The target is a helicase from Dietzia; the chain shown may be only one domain of it. Every structure and every verdict on binding below is computed, and none has been measured in an experiment.

Target sequence: MSDDEQPPLEHAYAVLQYASWRAANPGRGVPAGFVTDSGFALGTWVRRMRAARRAGTLTAGRVHELDELGFTWSGDEDRRLGRNLRSAHRWSEMLGELDAYLAEHGDVIVPAKYVTPSGNRLGAWLSTQQRAWRRGALAEERRADLHRRGVRPTRDETLQAALDRSPVLAVHDPVRRHLP

Starting binder sequence: MSEEEEDEELLNKSEQPVIDIEKNLDKLRKKGGGNPEVEKRVARIRKKAIKIFGKMMKLIKKKRKR

Backbone model:
Amino acid sequence: MSDDEQPPLEHAYAVLQYASWRAANPGRGVPAGFVTDSGFALGTWVRRMRAARRAGTLTAGRVHELDELGFTWSGDEDRRLGRNLRSAHRWSEMLGELDAYLAEHGDVIVPAKYVTPSGNRLGAWLSTQQRAWRRGALAEERRADLHRRGVRPTRDETLQAALDRSPVLAVHDPVRRHLP
Amino acid sequence: MSEEEEDEELLNKSEQPVIDIEKNLDKLRKKGGGNPEVEKRVARIRKKAIKIFGKMMKLIKKKRKR
């Protein structure tokens, strides 16, 4: 425990201010000069916490507490957090497009060049995900999202899974997967 | 200002960020539309804010003669 540490009550107040920021801003860092509505210089405080961590003067308990709130220790972590959130939002958006396709067509046999009414290239996107799946580059959670919807690692497996679930599809022309 | 007055001021000032946290968590939940990951994040932040504020109250009470 360093004698230079912020007093416990002042630290707790600052951590509450940070928690309020994180609740409002799940995917970005605190701007360097940011001052809260109550006049607390949160940007300066974050800079001080980062410096204290680098200097080894922040206790393990305080590091853990801040980690639990999603505290970012560098500008690189801020940028990484932003990229991860945007990637998650894009994933969710495209799953929504896939769900809409499934609701309209009854399967996830998406033609490679299919573009959704909102302009998203769903067919190309799905091919990219299936390629990543086959190469072991698709995260388990994302594989589960696709599998749950009837998608398999290849187009042929995806078609076979659809036929196994609906024998009526087996008697129809299988070329419907080329529909626009 | 005495230490006791400073401590009481900090506790009083801490009410506003707790109120703000609840307000912001409400907005986050509404934006999330029932998403389980959003609900988990909301619960985690709320739990820690409550714990921190409780620690402040305990610390102030401990400094005072009972």

## Variant 1: position 41

The starting design is the first current lead. The change is methionine in place of Arg41, on the binder's second helix. The arginine makes only slight contact with the target, near Pro26 in a loop.

The calculation favors this change, and the variant becomes the current lead. Met41 now lies against target Pro26 and Leu81. A likely reason is polarity: an uncharged, largely nonpolar side chain suits a proline and a leucine better than a charged one does. Elsewhere, the binder's Asn35 gains a hydrogen bond to the backbone of target Ala88, while Pro17 loses its contact with target Leu16.

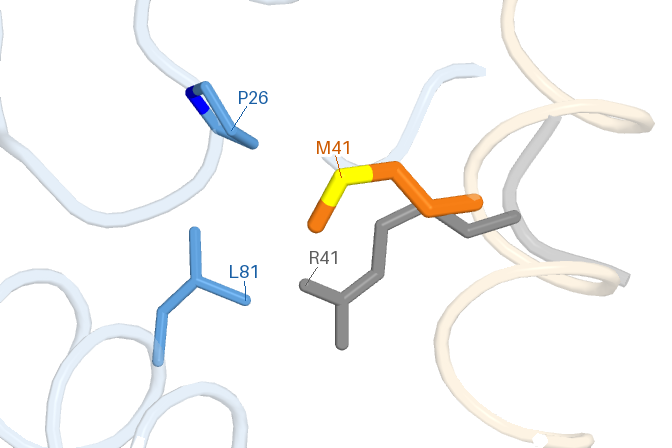
Methionine in place of Arg41, with the old side chain in gray, the new one in orange and target residues Pro26 and Leu81 in blue. The close-ups each come from a single predicted structure, whose polar contacts are dashed; only those that persist from model to model count as bonds in the text.

## Variant 2: positions 21 and 48

Two conservative changes come together: valine in place of Ile21 on the first helix, and arginine in place of Lys48 on the second. Ile21 rests against target Ala19 and Ser20. Lys48 touches target Glu65 and Leu69 and forms a salt bridge with Glu68.

The pair is predicted to bind about as well as the current lead, which stays in place. Val21 keeps both of its contacts. Arg48 forms salt bridges with both Glu65 and Glu68, yet the prediction shows no clear benefit. Probably what matters most here is a positive charge facing acidic residues, and lysine already supplies it.

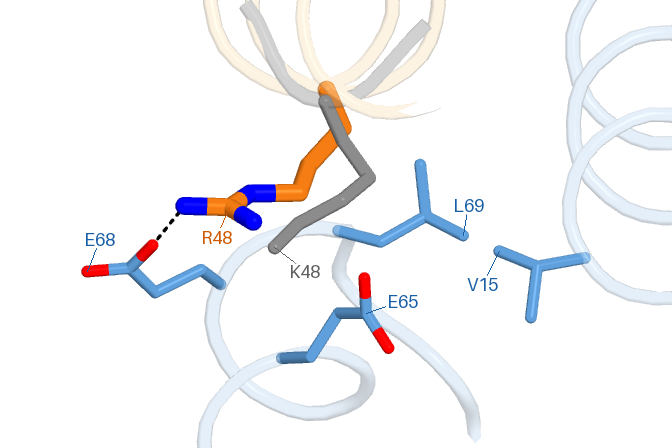
Arginine in place of Lys48, shown with target residues Val15, Glu65, Glu68 and Leu69.

## Variant 3: positions 4, 21 and 57

This variant combines arginine in place of Glu4, valine in place of Ile21 and arginine in place of Met57. Glu4, near the start of the first helix, and Met57, on the second, have no steady contact with the target. Ile21 again sits against target Ala19 and Ser20.

The calculation finds little to separate this variant from the current lead, which is retained. Neither new arginine gains a steady target contact, and Val21 holds the same two residues as isoleucine did. Side chains that do not meet the target have little obvious way to alter the interface, which may be why the two arginines leave the prediction unmoved.

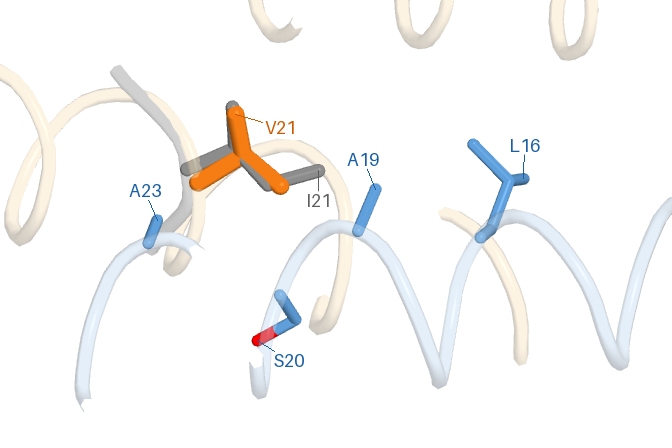
Valine in place of Ile21, shown with target residues Leu16, Ala19, Ser20 and Ala23.

## Variant 4: position 60

Here the only change is valine in place of Ile60, near the end of the second helix. The isoleucine lies against target Leu9.

This variant is expected to bind about as strongly as the current lead, so nothing is carried forward. Val60 still meets Leu9. Both side chains are nonpolar, and the slightly smaller one seems to be enough for this contact.

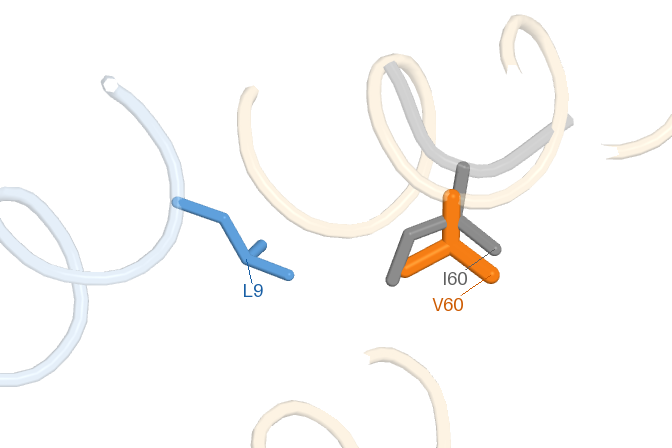
Valine in place of Ile60, shown with target residue Leu9.

## Variant 5: positions 7, 25 and 49

Three changes arrive at once: valine in place of Asp7, valine in place of Leu25 and leucine in place of Ala49. On the first helix, Asp7 contacts target Leu9 and Leu25 contacts target Ala23. Ala49, on the second, comes only lightly near target Leu16.

The calculation strongly disfavors the combination, and the current lead is unchanged. The model no longer settles on a trustworthy arrangement of the two chains, so the new side chains' contacts cannot be read. With three changes made together, the fault cannot be assigned to any one of them.

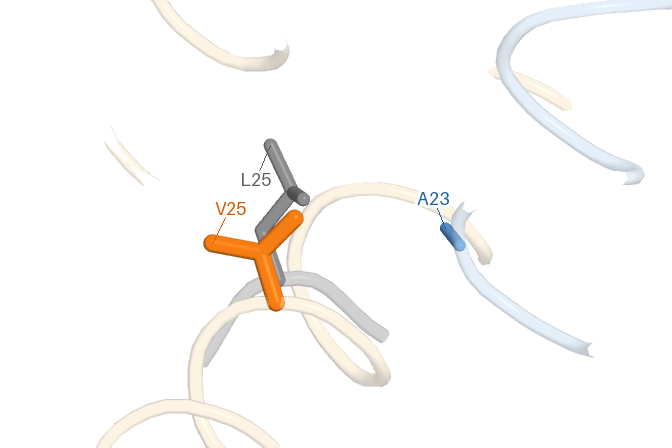
Valine in place of Leu25, shown with target residue Ala23.

## Variant 6: position 52

Leucine stands in place of Ile52, in the middle of the second helix. The isoleucine nestles against target Ala12, Val15 and Leu16, a nonpolar patch.

The prediction is about level with the current lead, which is kept. Leu52 touches the same three target residues. Leucine and isoleucine are equal in size and similarly nonpolar, so the patch may accept either.

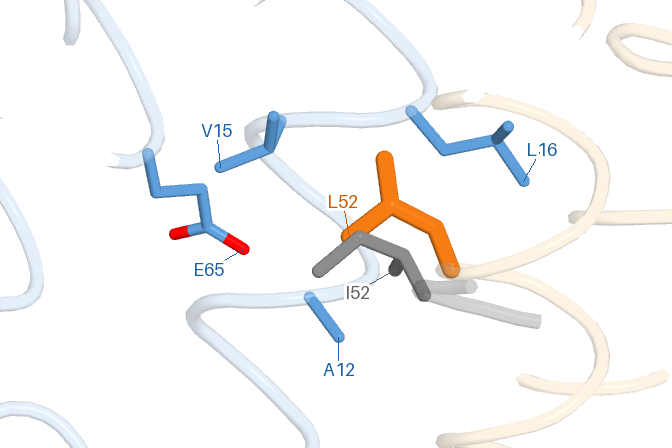
Leucine in place of Ile52, shown with target residues Ala12, Val15, Leu16 and Glu65.

## Variant 7: position 21

Tyrosine now takes the place of Ile21, by itself. The isoleucine sits on the first helix against target Ala19 and Ser20.

This is a poorer predicted binder, and the current lead stands. Tyr21 loses both contacts and only lightly meets target Ala23. The binder's Val18 and Asn24 also give up contacts, with target Leu16 and Ala23 respectively. The likely problem is bulk: a large aromatic ring appears harder to fit against these small residues than isoleucine or valine.

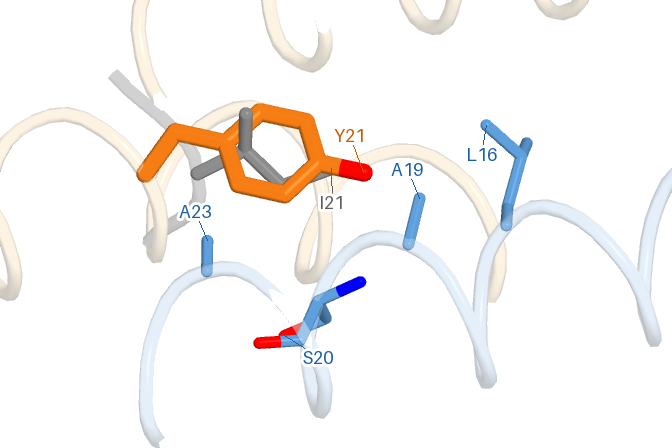
Tyrosine in place of Ile21, shown with target residues Leu16, Ala19, Ser20 and Ala23.

## Variant 8: position 7

The change is glutamic acid in place of Asp7, on the first helix. The aspartic acid lies against target Leu9.

The variant is predicted to bind much as the current lead does, and the lead does not move. Glu7 keeps the contact with Leu9. The negative charge is preserved, and the slightly longer side chain seems to make little difference.

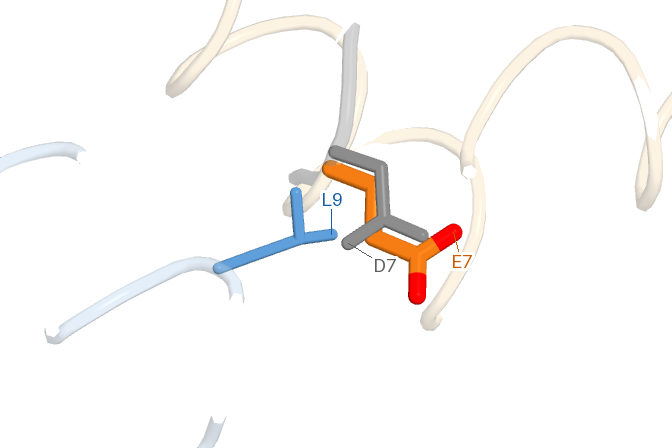
Glutamic acid in place of Asp7, shown with target residue Leu9.

## Variant 9: positions 6, 34 and 35

Three changes are made together: tyrosine in place of Glu6, proline in place of Gly34 and histidine in place of Asn35. Glu6, on the first helix, and Gly34, in the loop between the helices, have no steady target contact. Asn35, also in the loop, touches target Ala88 and forms a hydrogen bond to its backbone.

Together they are predicted to improve binding, and all three enter the current lead. Tyr6 contacts target Glu10 and hydrogen-bonds with it. His35 does the same with target His89, while Pro34 only lightly approaches His89 and Ser92. One plausible contribution is the loss of a negative charge at position 6, close to the acidic Glu10, but the three changes are never separated.

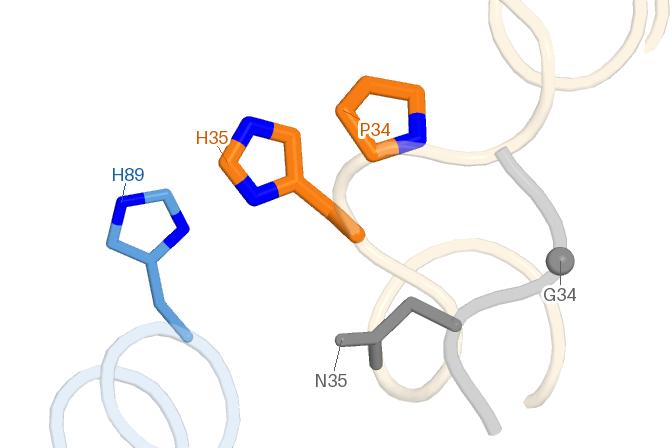
Histidine in place of Asn35 and proline in place of Gly34, shown with target residue His89.

## Variant 10: positions 21 and 59

Methionine is placed at two sites, in place of Ile21 on the first helix and of Leu59 on the second. In the current lead, Ile21 contacts target Ala19, Ser20 and Ala23, and Leu59 contacts target Leu9.

The pair is disfavored by the calculation, leaving the current lead as it was. Both methionines keep the contacts of the residues they replace, so those contacts do not explain the result. Losses appear elsewhere, including the contact between the binder's Val38 and target Pro26. Which methionine is responsible remains open.

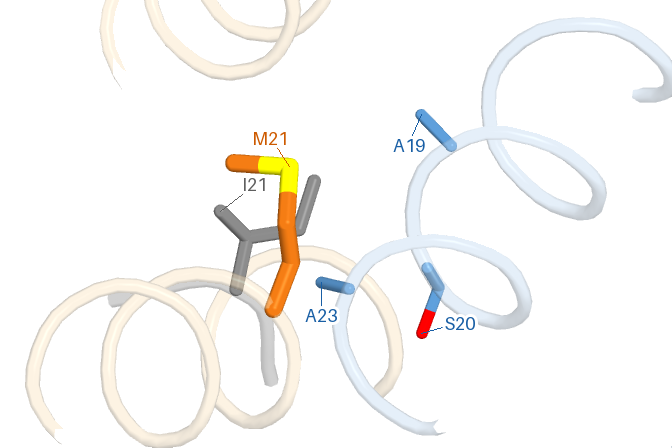
Methionine in place of Ile21, shown with target residues Ala19, Ser20 and Ala23.

## Variant 11: position 33

Proline replaces Gly33, in the loop between the helices. The glycine has no steady contact with the target.

The calculation rates the variant about equal to the current lead, which remains. Pro33 comes only slightly near target Ser92. With so little contact before or after, there is little at the interface for this change to alter.

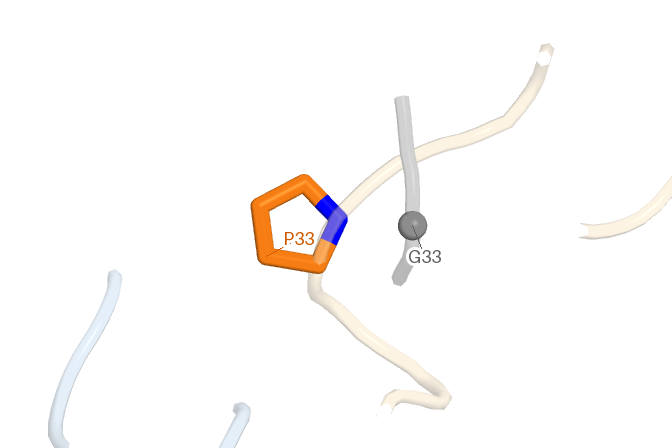
Proline in place of Gly33, where no target residue is close enough to be drawn.

## Variant 12: position 21

Phenylalanine takes the place of Ile21, alone. The isoleucine touches target Ala19, Ser20 and Ala23 from the first helix.

This variant is expected to be a much weaker binder, and the current lead is untouched. Phe21 still meets all three target residues, but two neighbors on the second helix lose contacts: the binder's Met41 with target Arg22, and Ile45 with target Ala23. As with tyrosine, the bulky ring may be crowding a surface of small side chains and disturbing the fit around it.

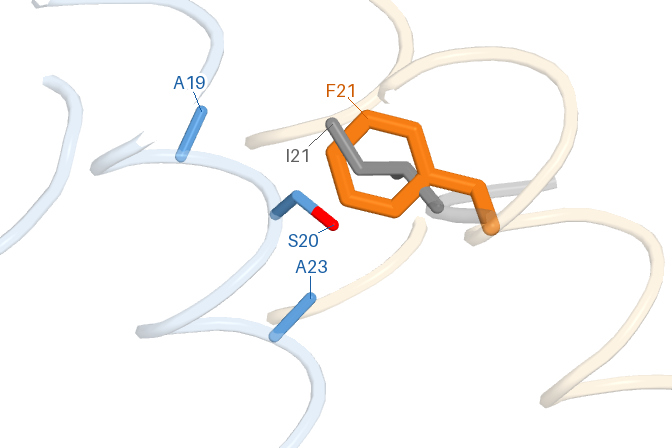
Phenylalanine in place of Ile21, shown with target residues Ala19, Ser20 and Ala23.

## Variant 13: positions 13 and 56

Leucine is introduced twice, in place of Lys13 on the first helix and of Met56 on the second. Lys13 rests against target Tyr13; Met56 contacts target Leu9, Ala12 and Tyr13.

The prediction barely distinguishes this variant from the current lead, which is kept. Leu13 still touches Tyr13. Leu56 holds Leu9 and Ala12 but lets go of Tyr13. Nonpolar side chains suit both places, which may be why the exchange is tolerated.

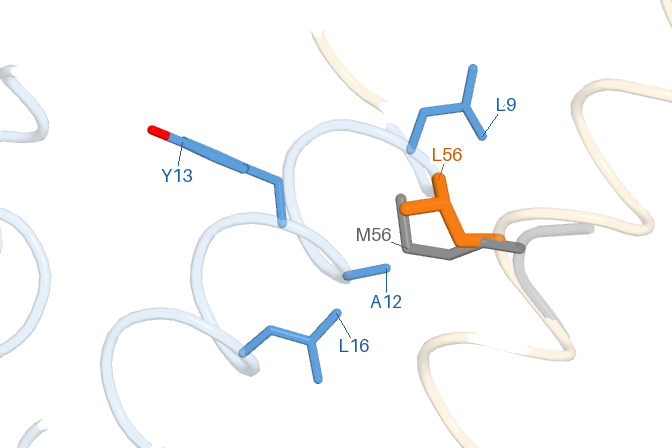
Leucine in place of Met56, shown with target residues Leu9, Ala12, Tyr13 and Leu16.

## Variant 14: positions 34 and 38

Methionine stands in place of Pro34 in the loop, and alanine in place of Val38 on the second helix. Pro34 makes slight contact with target His89 and Ser92. Val38 lies against target Pro26.

The calculation favors the pair, and both changes join the current lead. Met34 reaches target His89, Ser92 and Glu93, and its backbone forms a hydrogen bond with His89. Ala38, though smaller, still touches Pro26. The longer side chain at position 34 offers more surface for contact, a likely help, but the two changes are not tested apart.

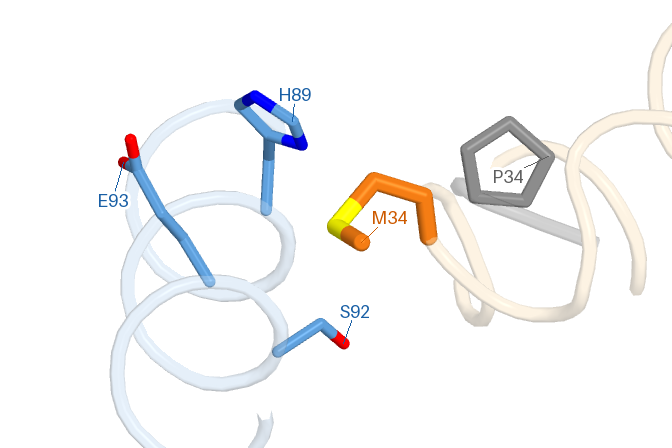
Methionine in place of Pro34, shown with target residues His89, Ser92 and Glu93.

## Variant 15: position 44

Glutamine replaces Arg44 on the second helix. The arginine's side chain forms a hydrogen bond to the backbone of target Glu68.

Binding is predicted to be about the same, and the current lead keeps its arginine. Gln44 has only slight contact with Glu68 and no longer makes the hydrogen bond. That bond therefore seems to add little to the prediction.

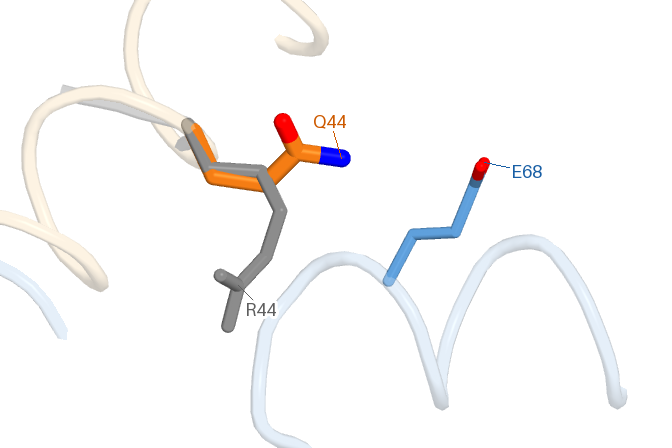
Glutamine in place of Arg44, shown with target residue Glu68.

## Variant 16: positions 7, 20 and 24

Three changes fall along the first helix: histidine in place of Asp7, tyrosine in place of Asp20 and phenylalanine in place of Asn24. Asp7 contacts target Leu9, Asp20 lightly meets target Ser20, and Asn24 lies against target Ala23 and Ala24.

The combination is predicted to impair binding, so the current lead stands. His7 has a weaker hold on Leu9, Tyr20 makes no more of Ser20 than before, and Phe24 keeps both alanines. The weakened contact at position 7 may contribute, but the changes cannot be told apart.

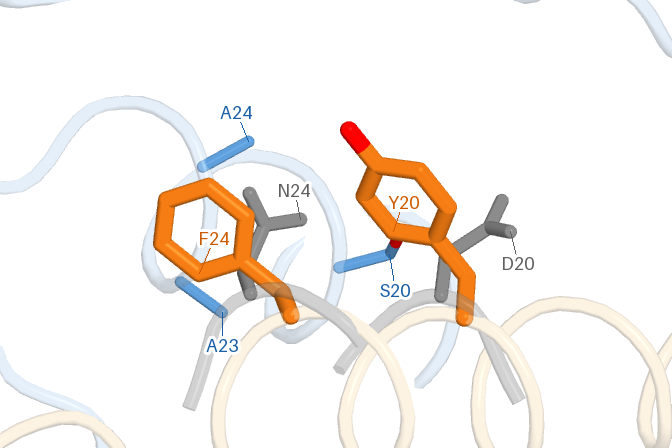
Phenylalanine in place of Asn24 and tyrosine in place of Asp20, shown with target residues Ser20, Ala23 and Ala24.

## The overall best

The best design is variant 14. It differs from the start by Tyr6, Met34, His35, Ala38 and Met41, and is predicted to bind far better than the starting design.

Final binder sequence: MSEEEYDEELLNKSEQPVIDIEKNLDKLRKKGGMHPEAEKMVARIRKKAIKIFGKMMKLIKKKRKR

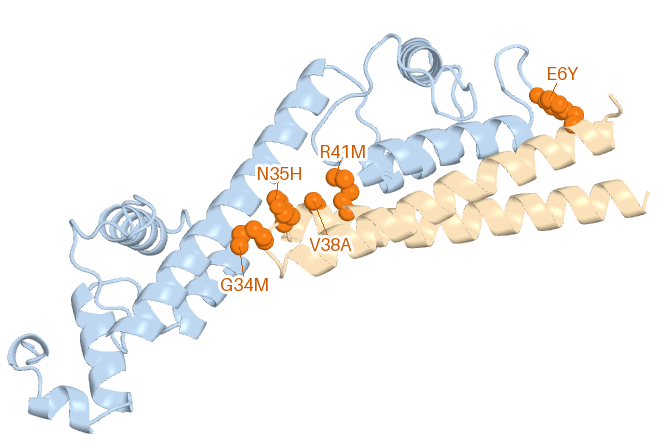
The whole final complex, with the target in pale blue, the binder in pale orange and the side chains that differ from the start as orange spheres.

## What this target wants from a binder

The predictions favor two helices lined with nonpolar side chains, with a loop between them that also takes part. On the second helix, positions 52, 56 and 60 meet the target's nonpolar stretch around Leu9, Ala12 and Leu16. Medium-sized aliphatic side chains or methionine serve there, and close substitutes change little. Position 41 favors methionine over arginine beside target Pro26 and Leu81, the clearest single gain.

Position 21 is the most sensitive site tested. It faces small target residues, and isoleucine is favored, with valine apparently tolerated. Aromatic rings are best avoided: tyrosine is predicted to be worse and phenylalanine much worse. Methionine is doubtful, having been tried only alongside another change.

Position 48 calls for a positive charge toward target Glu68, from either lysine or arginine. At position 7, aspartic and glutamic acid perform alike; valine and histidine appear only in disfavored combinations, so their own effects are unknown.

Tyrosine at 6, histidine at 35 and methionine at 34 bring contacts with target Glu10, His89, Ser92 and Glu93. They belong to favored combinations, so they are promising choices whose separate shares are unproven. Finally, a contact kept is no guarantee: phenylalanine at 21 holds all its neighbors and is still strongly disfavored.